Scientist: The target is a Streptomyces anti-sigma factor antagonist: MTEPLSLSVHHADGPLALLRVEGELDLETAPTLRSRGLELMDAGRHHLVLDLAPVPFCDSSGLNAFINLLRHAGEHNGSLTLAAPPHSLSRLLELTGVGRLIPVHASADDALAAVRAGLGGTAPEPPQESGPDAGRPQD

The starting nanobody, numbered sequentially, is: QVQLVESGGGLVQAGGSLRLSCAASGFPEAPDYMAWYRQAPGKEREWVAAIVTSLGRTKYADSVKGRFTISRDNAKNTVYLQMNSLKPEDTAVYYCYVLDEGEYWGQGTQVTVSA

Computed backbone of the complex, before any changes:
């Protein structure tokens, strides 16, 4: 039997990585996602974005894997972000409240931009203080 | 055997307080995601508050933020929902929820807030 879950790393840049998740997340496949995410985080990718666009089904085992990864990221001052969940998965995240505990974005590009901004990326005009996004109120 | 034991529900006047508790037992490992839901008559069950117990991270529905506090007992798999400044709109059956390998629900405890 061919493996039902395909995982590939994209946009690996310093502490940030996007992991594309393709296939169903259930009791049989969720451990594979968890193991791969932990490997990436232990290898220095403390800020992980999961691209869920090609995930047609996710049950409680998949959600539990997300919670496990969130915990591990938190232990390393990192982050877990979910991107592009299909409608049924978005609904599950809403109903269970998991989508309130883990940031969710409509697209991988939006998720990557948000994570990069949190790492001190795109600030409005001049950073006057040592903060990474030195706010620039009107002077 | 997995058990979720809820307690603390009852009748209270508007503006009053109640503290709900949910003791979780029988899980092979301590569950990490525990939450409270509620269901008013004729409405869908709605998420109220949750805690990731290992991280102490909490989140609340907007309708209860600032009035309700979810917390845990450090020595037990028990979570609490402290409900202050209660309103008639908070009247519902409150359910304990645990996410582990599966979803687990308590039987529910009735909270009734009279005007």

Colleague: All structures and outcomes here come from computation, not experiment.

Scientist: Binder L55 rests against target L70, R71 and G74, K59 meets target L101, and G102 grazes target S60. Would L55A/K59R/G102E bind better or worse than the start?

Colleague: Far worse, by prediction, with no reliable placement on the target. Alanine may give up needed packing, but any of the mutations could be responsible.

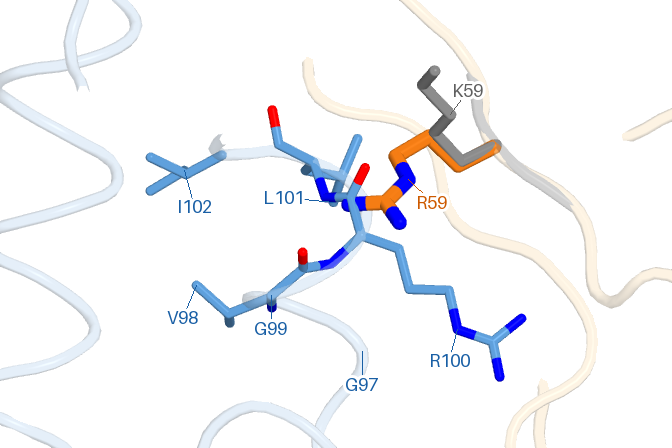
K59R overlaid on the earlier pose near target R100 and L101, with the old side chain gray, the new orange and the target blue. Each close-up shows one of several predicted models, with close polar atoms joined by dashes; the text counts only contacts that most of the models share.

Scientist: Binder R57 contacts target L101, L99 sits against target S60 and L63, and D100 skims target S60 and N64. Does R57N/L99R/D100G improve complementarity?

Colleague: No, predicted binding worsens sharply, and no convincing complex emerges. Burying a charge near target L63 could be costly, though this variant doesn't isolate that.

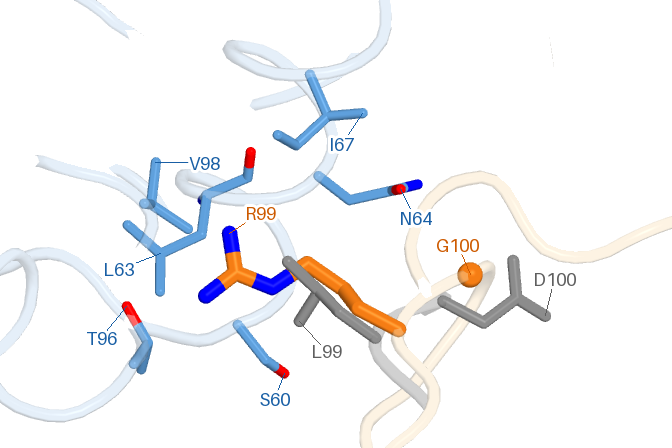
L99R/D100G overlaid on the earlier pose near target S60, L63 and N64.

Scientist: Evaluate L55Y alone, replacing the leucine against the target helix bearing L70, R71 and G74.

Colleague: It probably underperforms the running best by a wide margin. Its placement is uncertain, but tyrosine may be too bulky to lie so close to the helix.

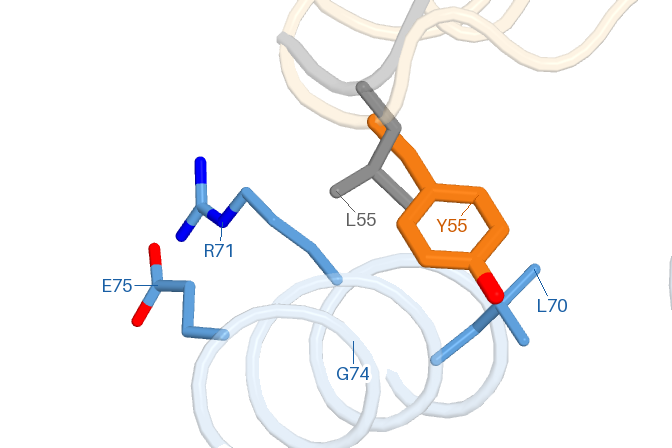
L55Y beside target L70, R71, G74 and E75.

Scientist: What happens to binding with L99M, where leucine meets target S60 and L63?

Colleague: It is predicted to get much weaker, with no dependable pose. Methionine is also hydrophobic, so leucine's branched shape may be what matters.

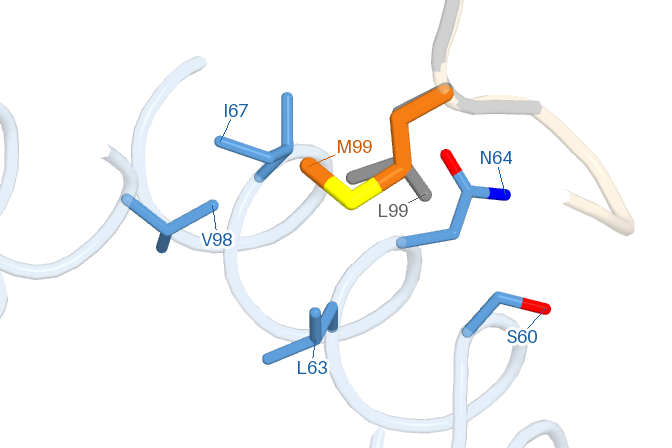
L99M overlaid on the earlier pose near target S60 and L63.

Scientist: Binder Y33 nestles against target I67, V98 and L101 and hydrogen-bonds to the target's T96 backbone. Does Y33Q make a weaker binder?

Colleague: Yes, much weaker in the model, which finds no settled arrangement. Glutamine can hydrogen-bond, but probably cannot cover that hydrophobic patch as a ring does.

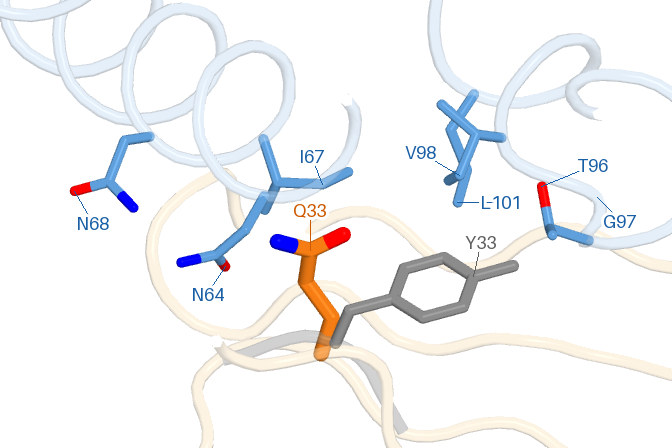
Y33Q overlaid on the earlier pose near target I67, T96, V98 and L101.

Scientist: Binder D32 forms a salt bridge with target R71, S54 leans on that arginine, and G102 grazes target S60. Does D32E/S54G/G102R leave affinity intact?

Colleague: Predicted affinity actually increases, making this the running best. E32 keeps the salt bridge, packs against target R71 and N68, and hydrogen-bonds to N68. G54 and R102 make only glancing contact. Elsewhere, binder V52 gains packing with target I67, and binder E101 with target L27. Glutamate's longer reach may help, but the mutations' contributions can't be separated.

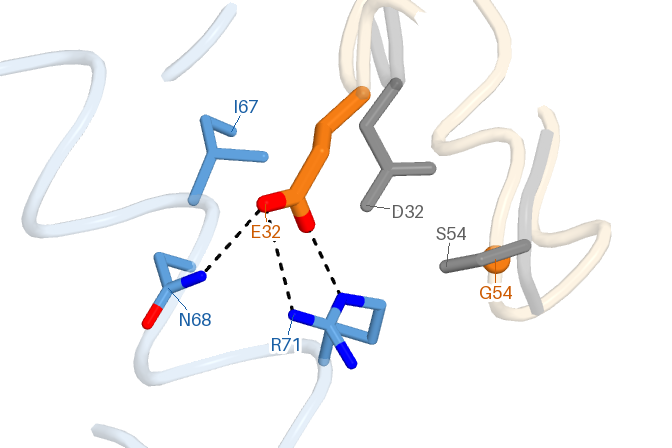
D32E/S54G beside target I67, N68 and R71.

Scientist: Binder A30 has no lasting target contact. Would A30R bind better or worse than the running best?

Colleague: Better, by prediction, so it carries forward. Arginine makes no lasting contact either, so the contacts don't explain the gain.

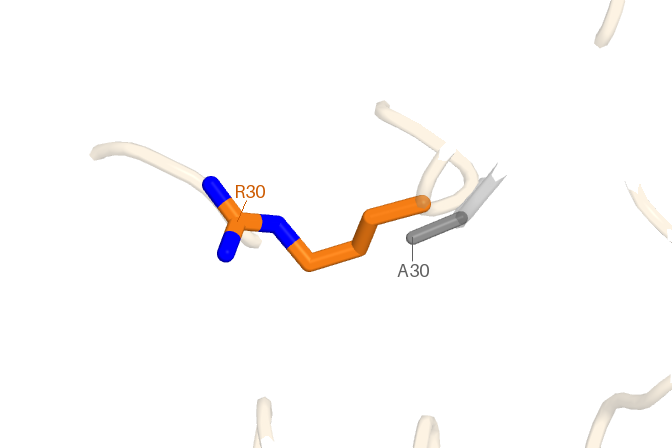
A30R, with no target residue close enough to draw.

Scientist: Binder T58 just brushes target L101. Does T58I improve complementarity?

Colleague: No, modelled binding worsens greatly. Isoleucine makes no persistent contact, although binder E103 now meets target S60. The contacts leave so large a loss unexplained.

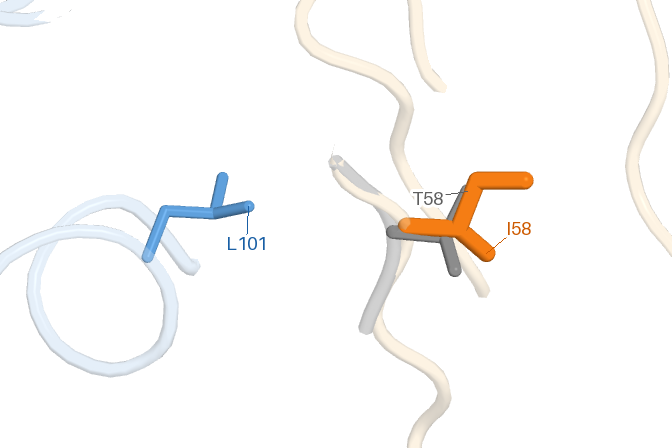
T58I near target L101.

Scientist: Binder E101 lies against target L27, and its backbone hydrogen-bonds to target S60 and S61. Evaluate E101I.

Colleague: It probably outperforms the running best, and takes its place. Isoleucine retains those contacts and adds a backbone-to-backbone hydrogen bond with target S61. A branched, nonpolar side chain may suit target L27 while steadying the binder's loop.

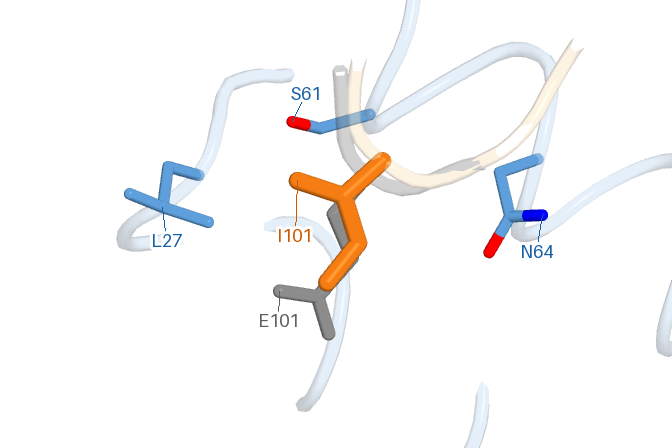
E101I beside target L27, S61 and N64.

Scientist: Binder P28 has no stable contact, V52 meets target L101, and I101 engages target L27, S60 and S61. What happens with P28E/V52I/I101E?

Colleague: Predicted binding is roughly unchanged, so the running best stays. I52 reaches target I67 and L70 as well as L101, while E28 remains unengaged. Binder E101 loses the added backbone bond, and E32 loses its hold on target N68. Gains and losses may cancel.

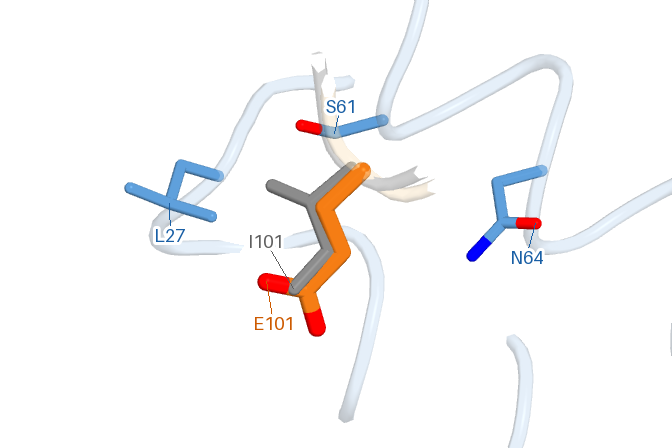
I101E beside target L27, S61 and N64.

Scientist: Back to binder Y33, which covers target I67, V98 and L101 and bonds to the T96 backbone. Does Y33H weaken binding?

Colleague: Yes, the predicted loss is large, with no trustworthy pose. Histidine is aromatic but shorter and more polar. Like glutamine, it probably cannot supply both tyrosine's packing and its hydroxyl's reach.

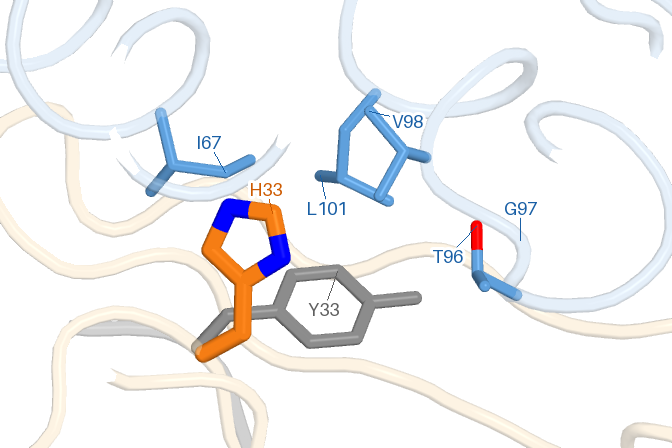
Y33H overlaid on the earlier pose near target I67, T96, V98 and L101.

Scientist: Binder Y97 only skims target T96. Does Y97Q leave affinity intact?

Colleague: No, computed affinity drops steeply. Glutamine has no sustained target contact, but losing such a faint touch hardly explains the drop. The tyrosine may support the nanobody's own structure.

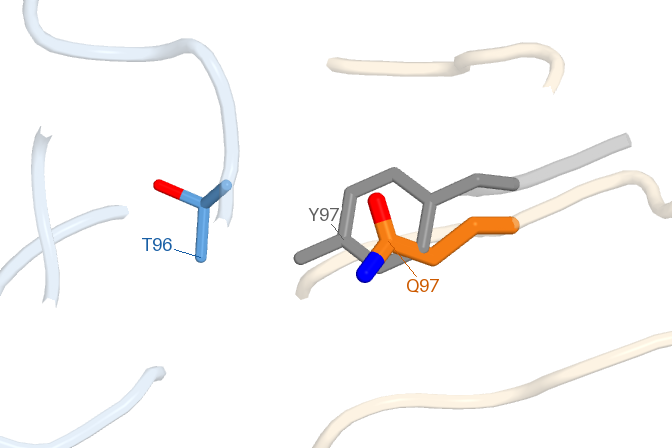
Y97Q near target T96.

Scientist: Binder E32 hydrogen-bonds to target N68 and forms a salt bridge with target R71, packing against both. Would E32G bind better or worse?

Colleague: Neither; the prediction is about the same, and E32 stays. Glycine merely brushes target I67 and R71, while binder V52 gains packing with target I67, L70 and R71. That may compensate, or the salt bridge may contribute little.

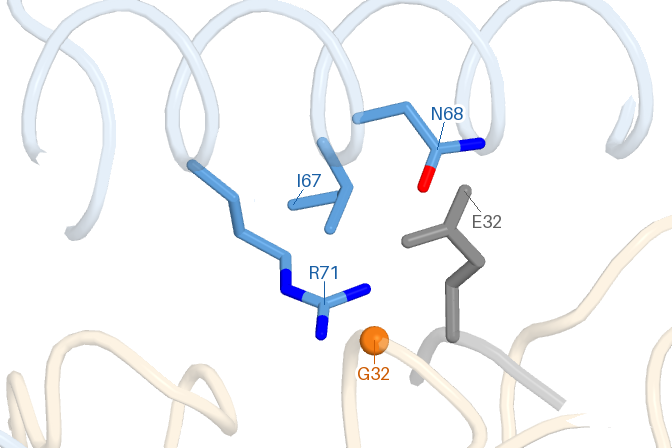
E32G beside target I67, N68 and R71.

Scientist: Binder I101 touches target L27, with backbone bonds to target S60 and S61. Does I101V improve complementarity?

Colleague: No, predicted binding is essentially unchanged, so isoleucine remains. Valine preserves all those contacts, suggesting that a smaller branched hydrophobic residue suffices.

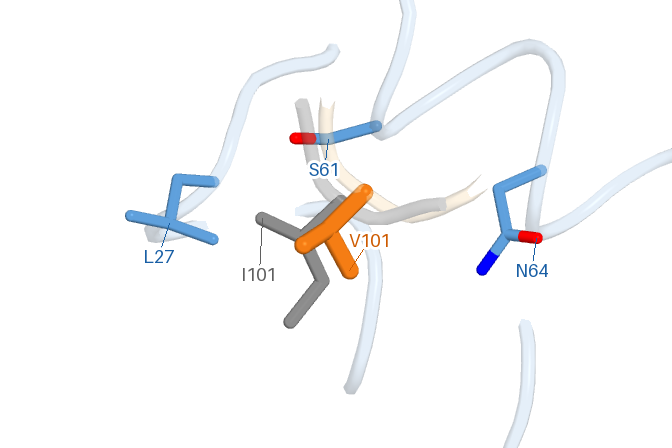
I101V beside target L27, S61 and N64.

Scientist: Evaluate L99F, again replacing the leucine against target S60 and L63.

Colleague: It probably falls far below the running best, and its docking is unresolved. The ring may be too large. Together with methionine and the arginine-containing variant, it suggests a site particular about shape.

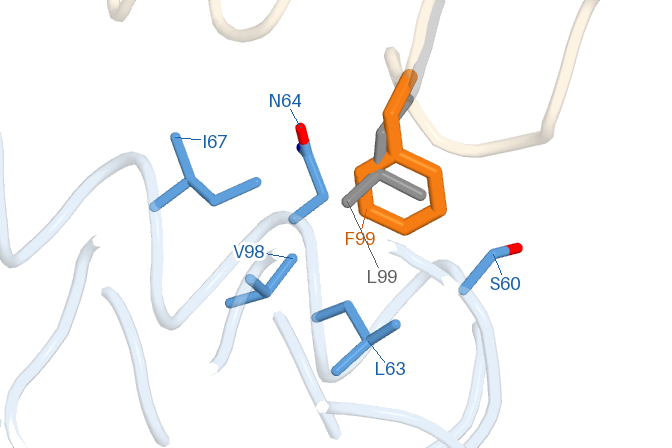
L99F overlaid on the earlier pose near target S60, L63 and I67.

Scientist: Which design is best overall?

Colleague: A30R/D32E/S54G/E101I/G102R, predicted to bind far better than the start, with a confidently modelled interface: QVQLVESGGGLVQAGGSLRLSCAASGFPERPEYMAWYRQAPGKEREWVAAIVTGLGRTKYADSVKGRFTISRDNAKNTVYLQMNSLKPEDTAVYYCYVLDIREYWGQGTQVTVSA

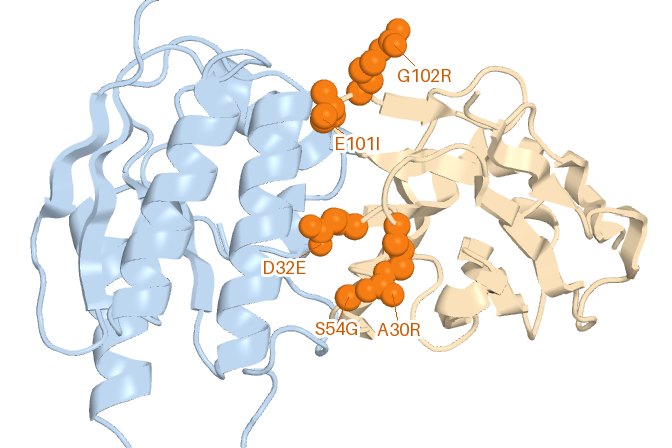
The final complex, with the target pale blue, the binder pale orange and the mutated side chains as orange spheres.

Scientist: What does this target want from a binder?

Colleague: The predictions favor closely fitted hydrophobic side chains on its helices: binder Y33 on target I67, V98 and L101, with a hydrogen bond to the T96 backbone; L55 on target L70, R71 and G74; and L99 on target S60 and L63. Binder Y37, W47 and Y60 add framework contacts, though their importance is untested.

At binder position 101, they favor isoleucine or valine beside target L27, with backbone bonds to target S60 and S61. They also favor A30R, for unclear reasons, and D32E/S54G/G102R as a group, although the salt bridge appears dispensable. They argue against shorter, polar replacements for binder Y33, reshaping L55 or L99, and assuming that lightly contacting binder residues such as T58 and Y97 are free to change.